# Substitutions in a minibinder against a Serratia Hpt domain protein

The target is an Hpt domain-containing protein from Serratia, and the sequence used may be just one domain of it.

Target sequence: MRKPNEGQNVMEDGQLSLSAHVDINRLFQVAGNDISFIKTLLYKANEENIKEIALAQTLAKQGDRVGVAKTVHRLKGSAQTICAKEIAAACLAFENRGLEDMHPDKIYSGLKIIELMIFSLNDCLIHLR

Starting binder, 63 residues: MEDKIDKAFRKFTGAANNPGLPIEEAEKLFDEVLEEIPEKERKEAKKMKKFFLKLMKLRAEEQ

Predicted complex (target, then binder):
């Protein structure tokens, strides 16, 4: 016999919880109760984040530090739009280091940290469907 | 080729996060971008416009 709490545990597993990635209350404040639109907003923003972080990594490999800085700045704006506070903070910390003087390994590892955050959010969004 | 909705989203995001751009000028930009979107796709873009304008207004009030 199937137990009643099985569905609860699957849906309430906090490891992919959206609230760990974005400020849901802020999104409702701005968008209201339009949950379908909020999901669309999140999907579009994080699809762009994935493209932007891949571009930043490519530009870093090419030595184009100006391009990296511009791309991370756009990423910060995108993350702020969807209230993804930690992604935005990682982008800001990256910007504040002064990329012209940064060792390439620090550039690569900083971008990797941002990428991991973006993919963690993406995993959460995939499960929302 | 980049989707027109995705392009609009990036333009709205850039404008909303530009501290030197007044809300009235951002709204003009949003309306110009909407004119480039096929009519059958404009409903979603109009929701995005409303979202970004409200976000900018709330940020201004929280100063």
């Amino acid at each position: 016999m199937r137990k009643p709490n099985e569905g609860q545990n699957v849906m309430e597993d906090g490891q992919l919880s959206l609230s760990a990635h974005v400020d849901i209350n802020r999104l409702f404040q701005v968008a209201g109760n339009d949950i379908s639109f909020i999901k669309t907003l999140l999907y579009k923003a994080n699809e762009e984040n994935i493209k932007e972080i891949a571009l930043a990594q490519t530009l870093a490999k090419q030595g184009d530090r100006v391009g990296v800085a511009k791309t991370v700045h756009r990423l910060k704006g995108s993350a702020q739009t969807i209230c993804a506070k930690e992604i935005a903070a990682a982008c800001l910390a990256f910007e504040n280091r002064g990329l012209e003087d940064m060792h390439p390994d620090k550039i690569y590892s900083g971008l990797k940290i941002i990428e991991l955050m973006i993919f963690s959010l993406n995993d959460c969004l995939i499960h929302l469907r | 080729m980049e989707d027109k909705i995705d392009k609009a989203f990036r333009k709205f995001t850039g404008a909303a996060n530009n501290p030197g751009l007044p809300i009235e000028e951002a709204e003009k930009l949003f309306d110009e971008v909407l004119e480039e979107i096929p009519e059958k796709e404009r409903k979603e873009a109009k929701k995005m416009k409303k979202f970004f304008l409200k976000l900018m207004k709330l940020r201004a009030e929280e100063q």

The site is mostly helical. It includes the target's nonpolar Leu27, Val30, Ala31, Phe37, Leu41 and Ala45, its charged Arg26, Lys44 and Glu48, and the stretch from Gly77 to Thr81, with Asp34 in a loop. The binder meets this surface with helices 1 and 3.

All structures and effects described here are computed predictions of the interface, not measurements. Each design is made from, and compared with, the working design, meaning the best so far.

## Design 1: Lys54→His + Leu58→Tyr

In binder helix 3, Lys54 rests on target Val30 and Leu58 on target Gln29. With both replaced, predicted binding is much weaker. His54 stays against Val30 and hydrogen-bonds to its backbone, while Tyr58 leaves Gln29 to hydrogen-bond with target Arg26. Rigid rings may suit this end of the helix poorly despite the added bonds. The starting binder remains the working design.

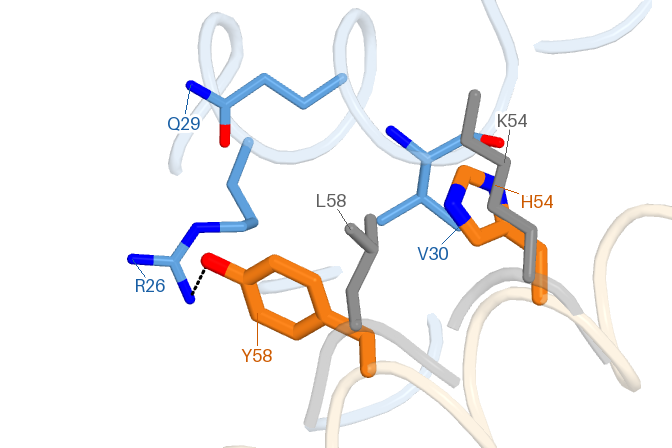
Leu58→Tyr and Lys54→His near target Arg26, Gln29 and Val30, with old side chains gray, new ones orange and target residues blue. Here and below, any dashes link polar atoms that lie close in one sampled model; only those that persist from model to model count as bonds in the text.

## Design 2: Lys47→Arg + Leu58→Val

Binder Lys47, in helix 3, forms a salt bridge with target Asp34 and lies against target Phe37; binder Leu58 contacts Gln29. The calculation disfavors the pair. Arg47 keeps both interactions and adds a hydrogen bond to target Ser36, but Val58 hardly reaches the target. The shorter side chain at 58 is the likelier cost.

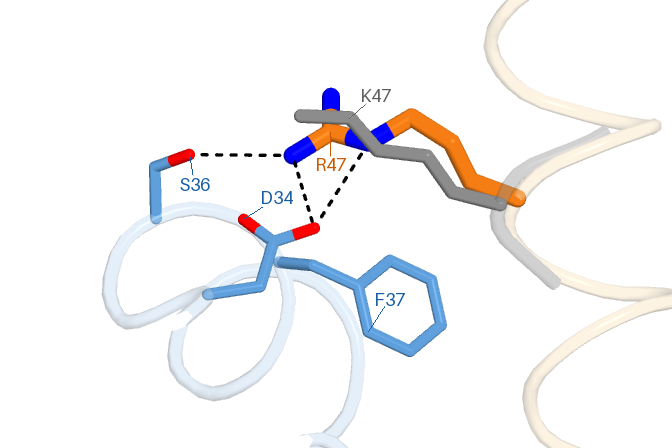
Lys47→Arg with target Asp34, Ser36 and Phe37.

## Design 3: Met48→Glu + Leu55→Met

Both helix 3 residues make nonpolar contacts, Met48 with target Phe37 and Leu55 with target Val30. This design ranks far lower. The model cannot place it reliably, so its contacts are unknown. One plausible cause is a carboxylate beside Phe37, where it would lose water without gaining a charged partner.

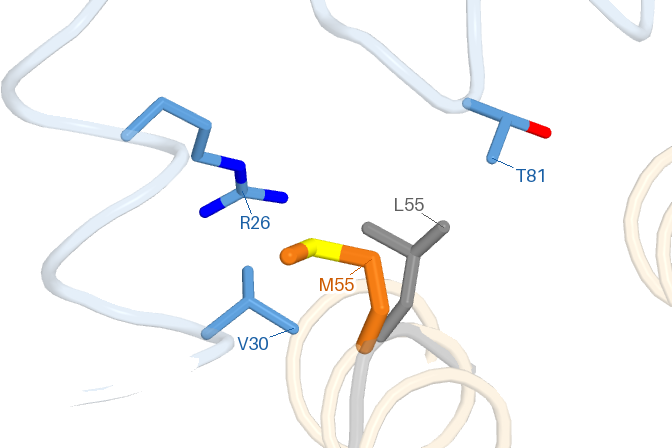
Leu55→Met, laid onto the earlier design's pose, with target Arg26, Val30 and Thr81.

## Design 4: Asn17→Leu + Leu55→Tyr

Asn17, in binder helix 1, sits against target Gly77 and hydrogen-bonds to its backbone and to target Thr81. Binder Leu55 covers Val30. By the model, the variant is less likely to bind. Leu17 still touches Gly77 but cannot make those bonds, and Tyr55 leaves Val30 for target Gln80 and Thr81. Added bulk or the lost Val30 contact could be responsible.

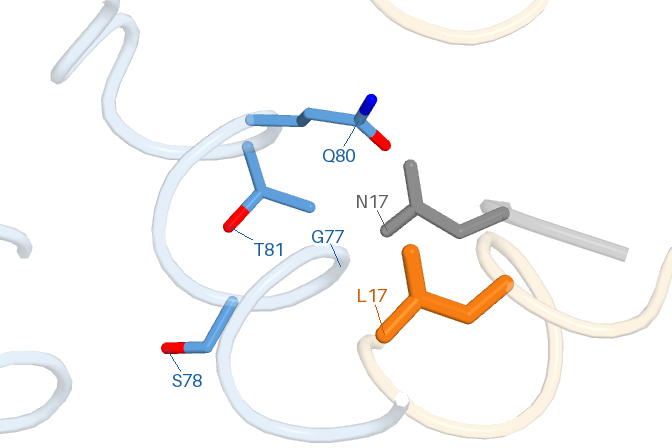
Asn17→Leu with target Gly77, Ser78, Gln80 and Thr81.

## Design 5: Glu44→Gln + Arg59→Pro

These helix 3 residues only graze the target, Glu44 at its Thr40 and Lys44, and Arg59 at its Arg26, Gln80 and Thr81. Predicted binding is weaker. Gln44 remains marginal. The backbone of Pro59 hydrogen-bonds to Arg26, and binder Glu62 loses its salt bridge to that residue. Proline lacks the amide hydrogen that a helix relies on, so it may disturb the end of helix 3.

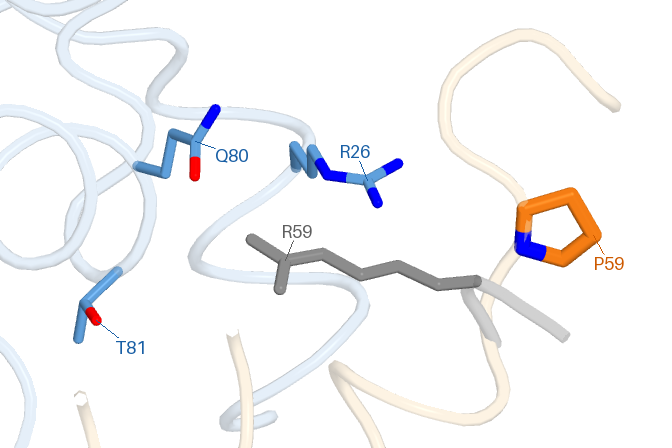
Arg59→Pro with target Arg26, Gln80 and Thr81.

## Design 6: Phe9→Val + Leu55→Ile

Phe9, in binder helix 1, spans target Leu41, Lys44 and Ala45, while binder Leu55 meets Val30. The calculation strongly disfavors this combination. Val9 reaches only Ala45, Ile55 shifts to target Arg26, and binder Leu58 loses Gln29. Valine probably leaves much of the ring's space empty, and both new residues are β-branched, which helices accommodate less readily.

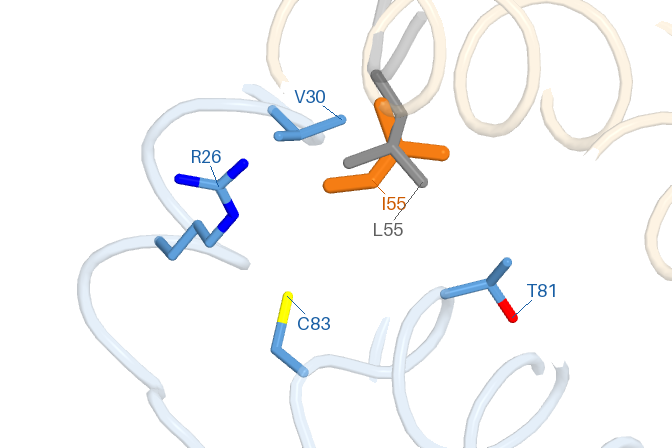
Leu55→Ile with target Arg26, Val30, Thr81 and Cys83.

## Design 7: Thr13→Gln + Phe51→His

Thr13 in binder helix 1 touches target Ser78. Phe51 in helix 3 sits among target Leu27, Val30, Ala31, Phe37 and Leu41. The result ranks much lower. Gln13 keeps Ser78 and hydrogen-bonds to target Thr81; His51 bonds to the Thr81 backbone but no longer reaches Leu27. A smaller, polar ring in this hydrophobic pocket likely costs more than the bonds return.

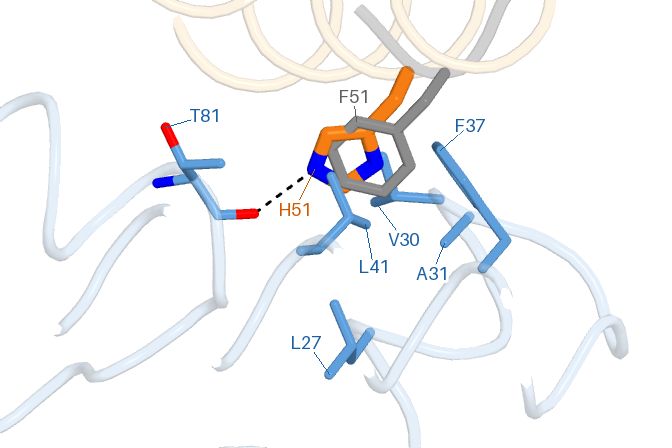
Phe51→His with target Leu27, Val30, Ala31, Phe37, Leu41 and Thr81.

## Design 8: Lys47→Gly + Leu55→Ile

Binder Lys47 engages target Asp34 and Phe37, and binder Leu55 lies on target Val30. Predicted binding is far weaker, and no dependable pose emerges. Glycine cannot supply the salt bridge or the packing, and it tends to loosen helices. Ile55, shared with design 6, may also contribute.

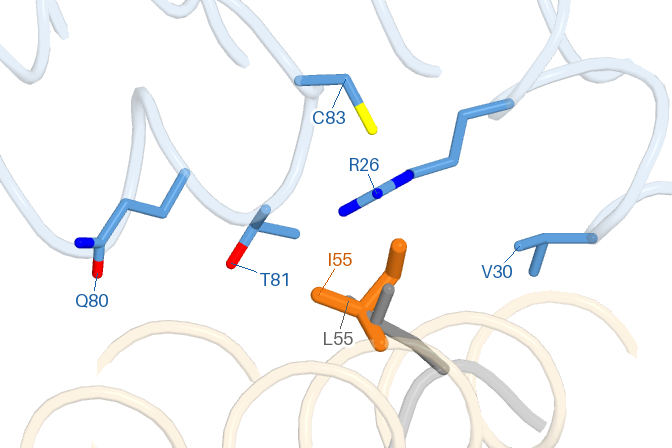
Leu55→Ile with target Arg26, Val30, Gln80, Thr81 and Cys83.

## Design 9: Lys54→Trp + Arg59→Gln

Binder Lys54 leans on target Val30, whereas binder Arg59 only skims the surface. The model finds this design much less likely to bind and leaves its placement uncertain. As with histidine in design 1, a ring at 54 may fit worse than a flexible chain, though neither was tried alone.

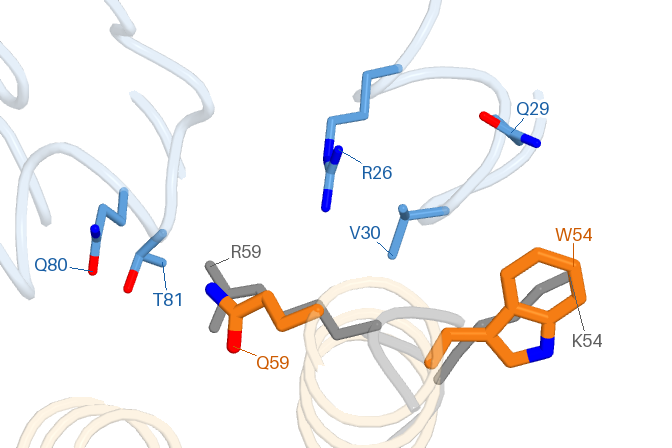
Lys54→Trp and Arg59→Gln with target Arg26, Gln29, Val30, Gln80 and Thr81.

## Design 10: Phe52→Leu + Leu58→Glu

In helix 3, Phe52 contacts target Thr81 and Leu58 contacts target Gln29. The pair ranks far below the working design. Leu52 keeps Thr81, Glu58 trades Gln29 for a salt bridge with target Arg26, and binder Phe9 loses target Leu41. An exposed salt bridge may be poor compensation for packing, and the smaller residue at 52 may support the interface less well.

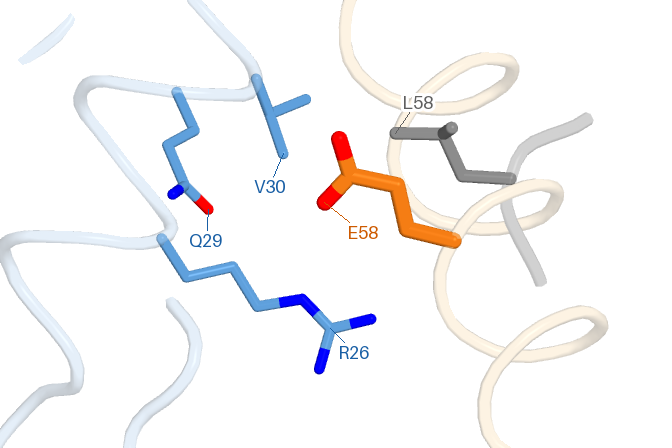
Leu58→Glu with target Arg26, Gln29 and Val30.

## Design 11: Asn17→Ala + Glu44→Leu

Binder Asn17 hydrogen-bonds to the target's Gly77 backbone and Thr81, while binder Glu44 brushes target Thr40 and Lys44. Predicted binding is stronger. Ala17 gives up those bonds and scarcely meets Gly77, but Leu44 settles against target Phe37 and Thr40. Extended nonpolar contact is the likely gain, although helix-favoring alanine may help too. This becomes the working design, carrying both substitutions forward.

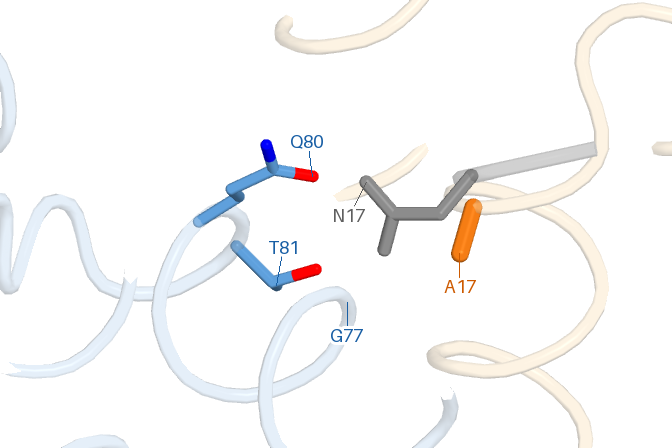
Asn17→Ala with target Gly77, Gln80 and Thr81.

## Design 12: Phe51→His + Phe52→Ser

Binder Phe51 fills the hydrophobic pocket, and Phe52 now touches target Leu41 as well as Thr81. Replacing both is disfavored by the calculation. His51 again loses target Leu27 and bonds to the Thr81 backbone, Ser52 makes no lasting contact, and binder Phe9 comes off Leu41. Reduced cover of the target's nonpolar surface probably explains the drop.

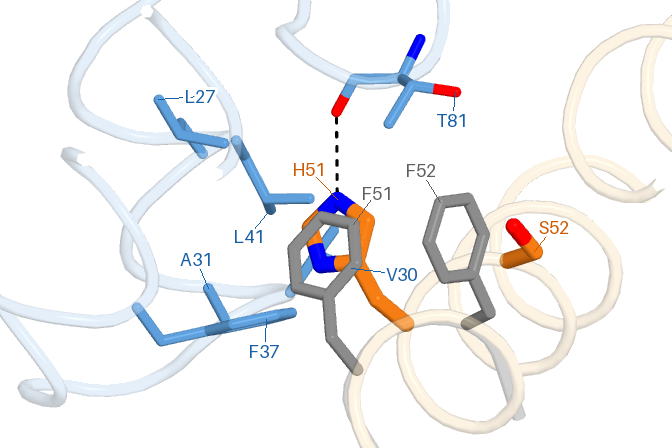
Phe51→His and Phe52→Ser with target Leu27, Val30, Ala31, Phe37, Leu41 and Thr81.

## Design 13: Ala17→Asp + Leu58→Glu

Binder Ala17 is only just in contact with target Gly77, and binder Leu58 rests on Gln29. This variant is less likely to bind, by the model. Asp17 hydrogen-bonds to target His73 and Glu58 again pairs with Arg26, but binder Phe9 loses target Lys44 and binder Thr13 loses Ser78. The new polar contacts seem to come at the expense of helix 1 packing.

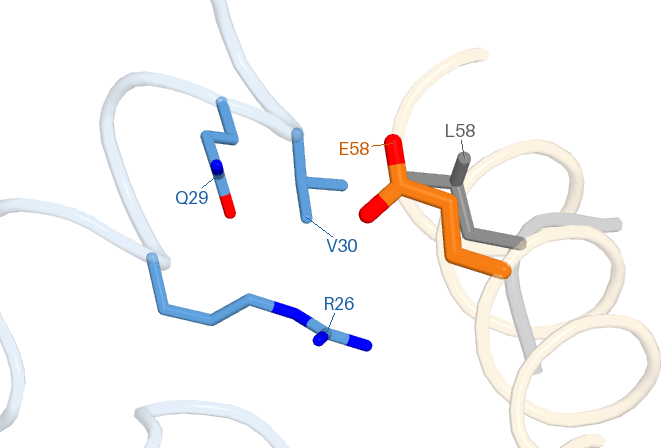
Leu58→Glu with target Arg26, Gln29 and Val30.

## Design 14: Arg10→Gln + Phe51→Leu

Arg10, in binder helix 1, lies against target Glu48, and Phe51 occupies the pocket beside target Phe37. The design ranks much lower, with no trustworthy pose. Leucine is hydrophobic yet may not fill the pocket as the flat ring does, and glutamine removes a positive charge near Glu48. The two effects cannot be separated.

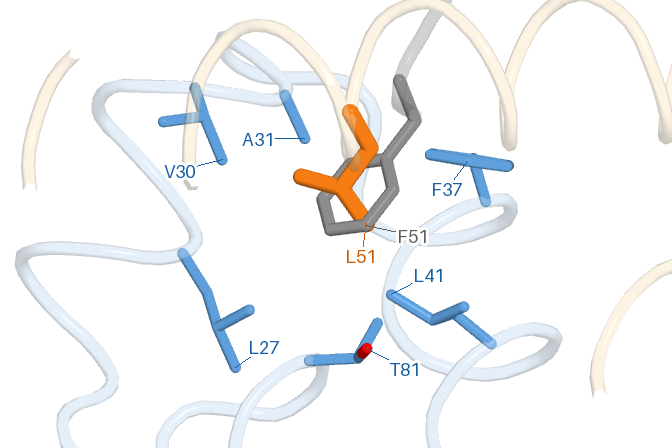
Phe51→Leu with target Leu27, Val30, Ala31, Phe37, Leu41 and Thr81.

## Design 15: Ile5→Val + Arg10→Asp

In helix 1, Ile5 now only grazes target Lys44, while Arg10 contacts target Glu48. Predicted binding weakens. Val5 is just as peripheral, but Asp10 brings a negative charge close to Glu48, making repulsion the probable cause.

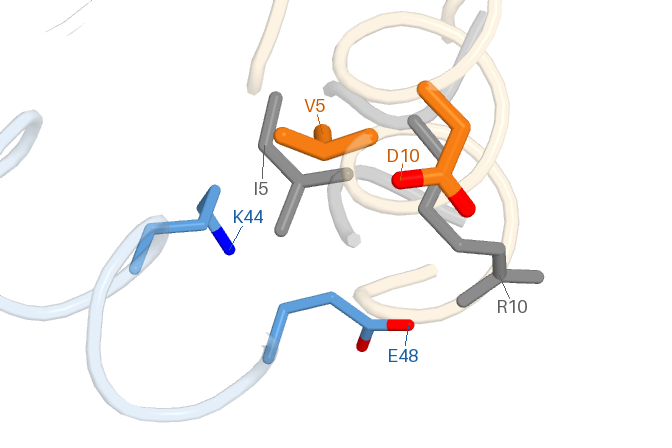
Arg10→Asp and Ile5→Val with target Lys44 and Glu48.

## Design 16: Phe9→Asn + Lys47→Ile

Binder Phe9 covers target Leu41, Lys44 and Ala45, and binder Lys47 pairs with Asp34 beside Phe37. The calculation heavily disfavors the change and gives no reliable arrangement of the complex. Asparagine is small and polar, and isoleucine cannot form a salt bridge, so each helix plausibly loses an anchor.

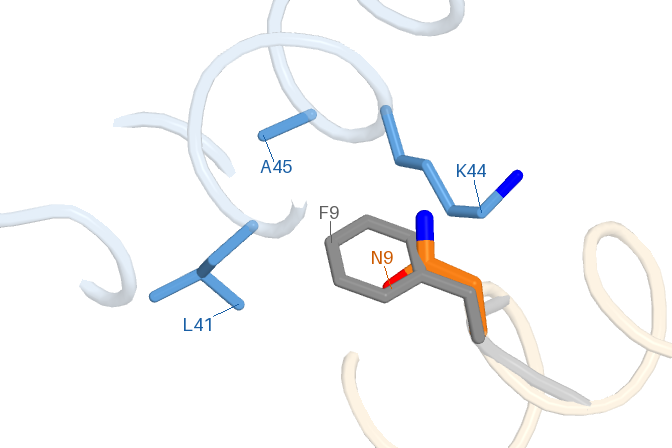
Phe9→Asn, laid onto the earlier design's pose, with target Leu41, Lys44 and Ala45.

## Design 17: Phe12→Met + Thr13→Lys

In helix 1, Phe12 has no stable contact with the target, and Thr13 touches target Ser78. This design ranks higher. Met12 also stays clear of the interface, whereas Lys13 lies along target Ala45, Ser78 and Thr81, hydrogen-bonds to Ser78 and forms a salt bridge with Glu48. Binder Phe9 also gains contact with target Glu48, Ala17 with Gly77, and Met48 with Lys44. Lysine's reach and charge are the likely benefit, though an indirect effect of Met12 is possible. Both substitutions are kept.

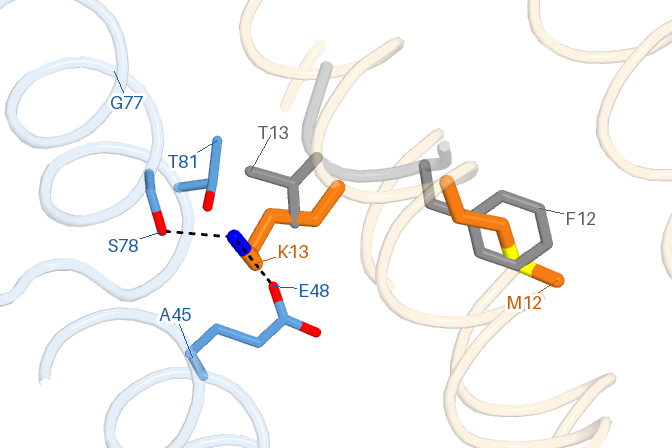
Thr13→Lys and Phe12→Met with target Ala45, Glu48, Gly77, Ser78 and Thr81.

## The final design

Design 17 is the best overall. It carries Phe12→Met + Thr13→Lys + Asn17→Ala + Glu44→Leu, ranks above the starting binder and has a confidently predicted interface.

Final sequence: MEDKIDKAFRKMKGAAANPGLPIEEAEKLFDEVLEEIPEKERKLAKKMKKFFLKLMKLRAEEQ

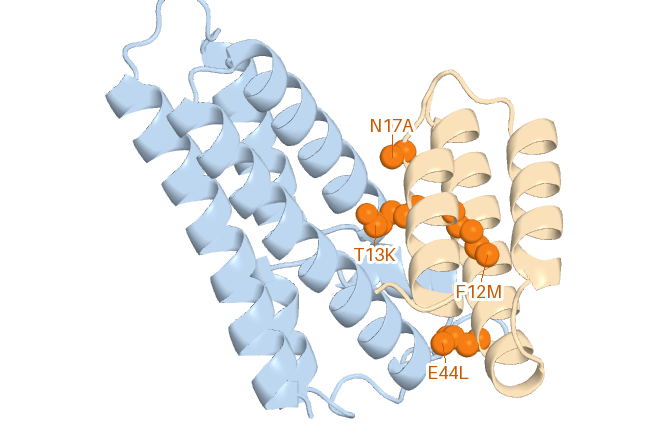
The final complex, with the target pale blue, the binder pale orange and side chains that differ from the start as orange spheres.

## What this target wants from a binder

Because substitutions came in pairs, preferences at single positions are inferences. The predictions favor a hydrophobic center, with binder Phe51 in the pocket of target Leu27, Val30, Ala31, Phe37 and Leu41, and binder Phe9 across target Leu41, Lys44 and Ala45. Around these, binder Leu44 and Met48 cover target Phe37, Phe52 and Leu55 meet Thr81 and Val30 respectively, and Leu58 rests on Gln29.

At the edges, the predictions favor complementary charges, especially on long side chains that also pack. Binder Lys13 and Arg10 face target Glu48, and binder Lys47 pairs with Asp34. Binder Asp6 and Glu62, never varied, pair with target Lys44 and Arg26. Small alanine suffices at binder position 17.

The calculations disfavor designs with smaller or polar replacements for the binder's interface phenylalanines, an acid at 10 or 48, no positive charge at 47, rings at 54, proline at 59, or any tested replacement of Leu55 or Leu58. New hydrogen bonds and salt bridges repeatedly appear in lower-ranked designs, so the predictions favor adding them where existing packing is preserved.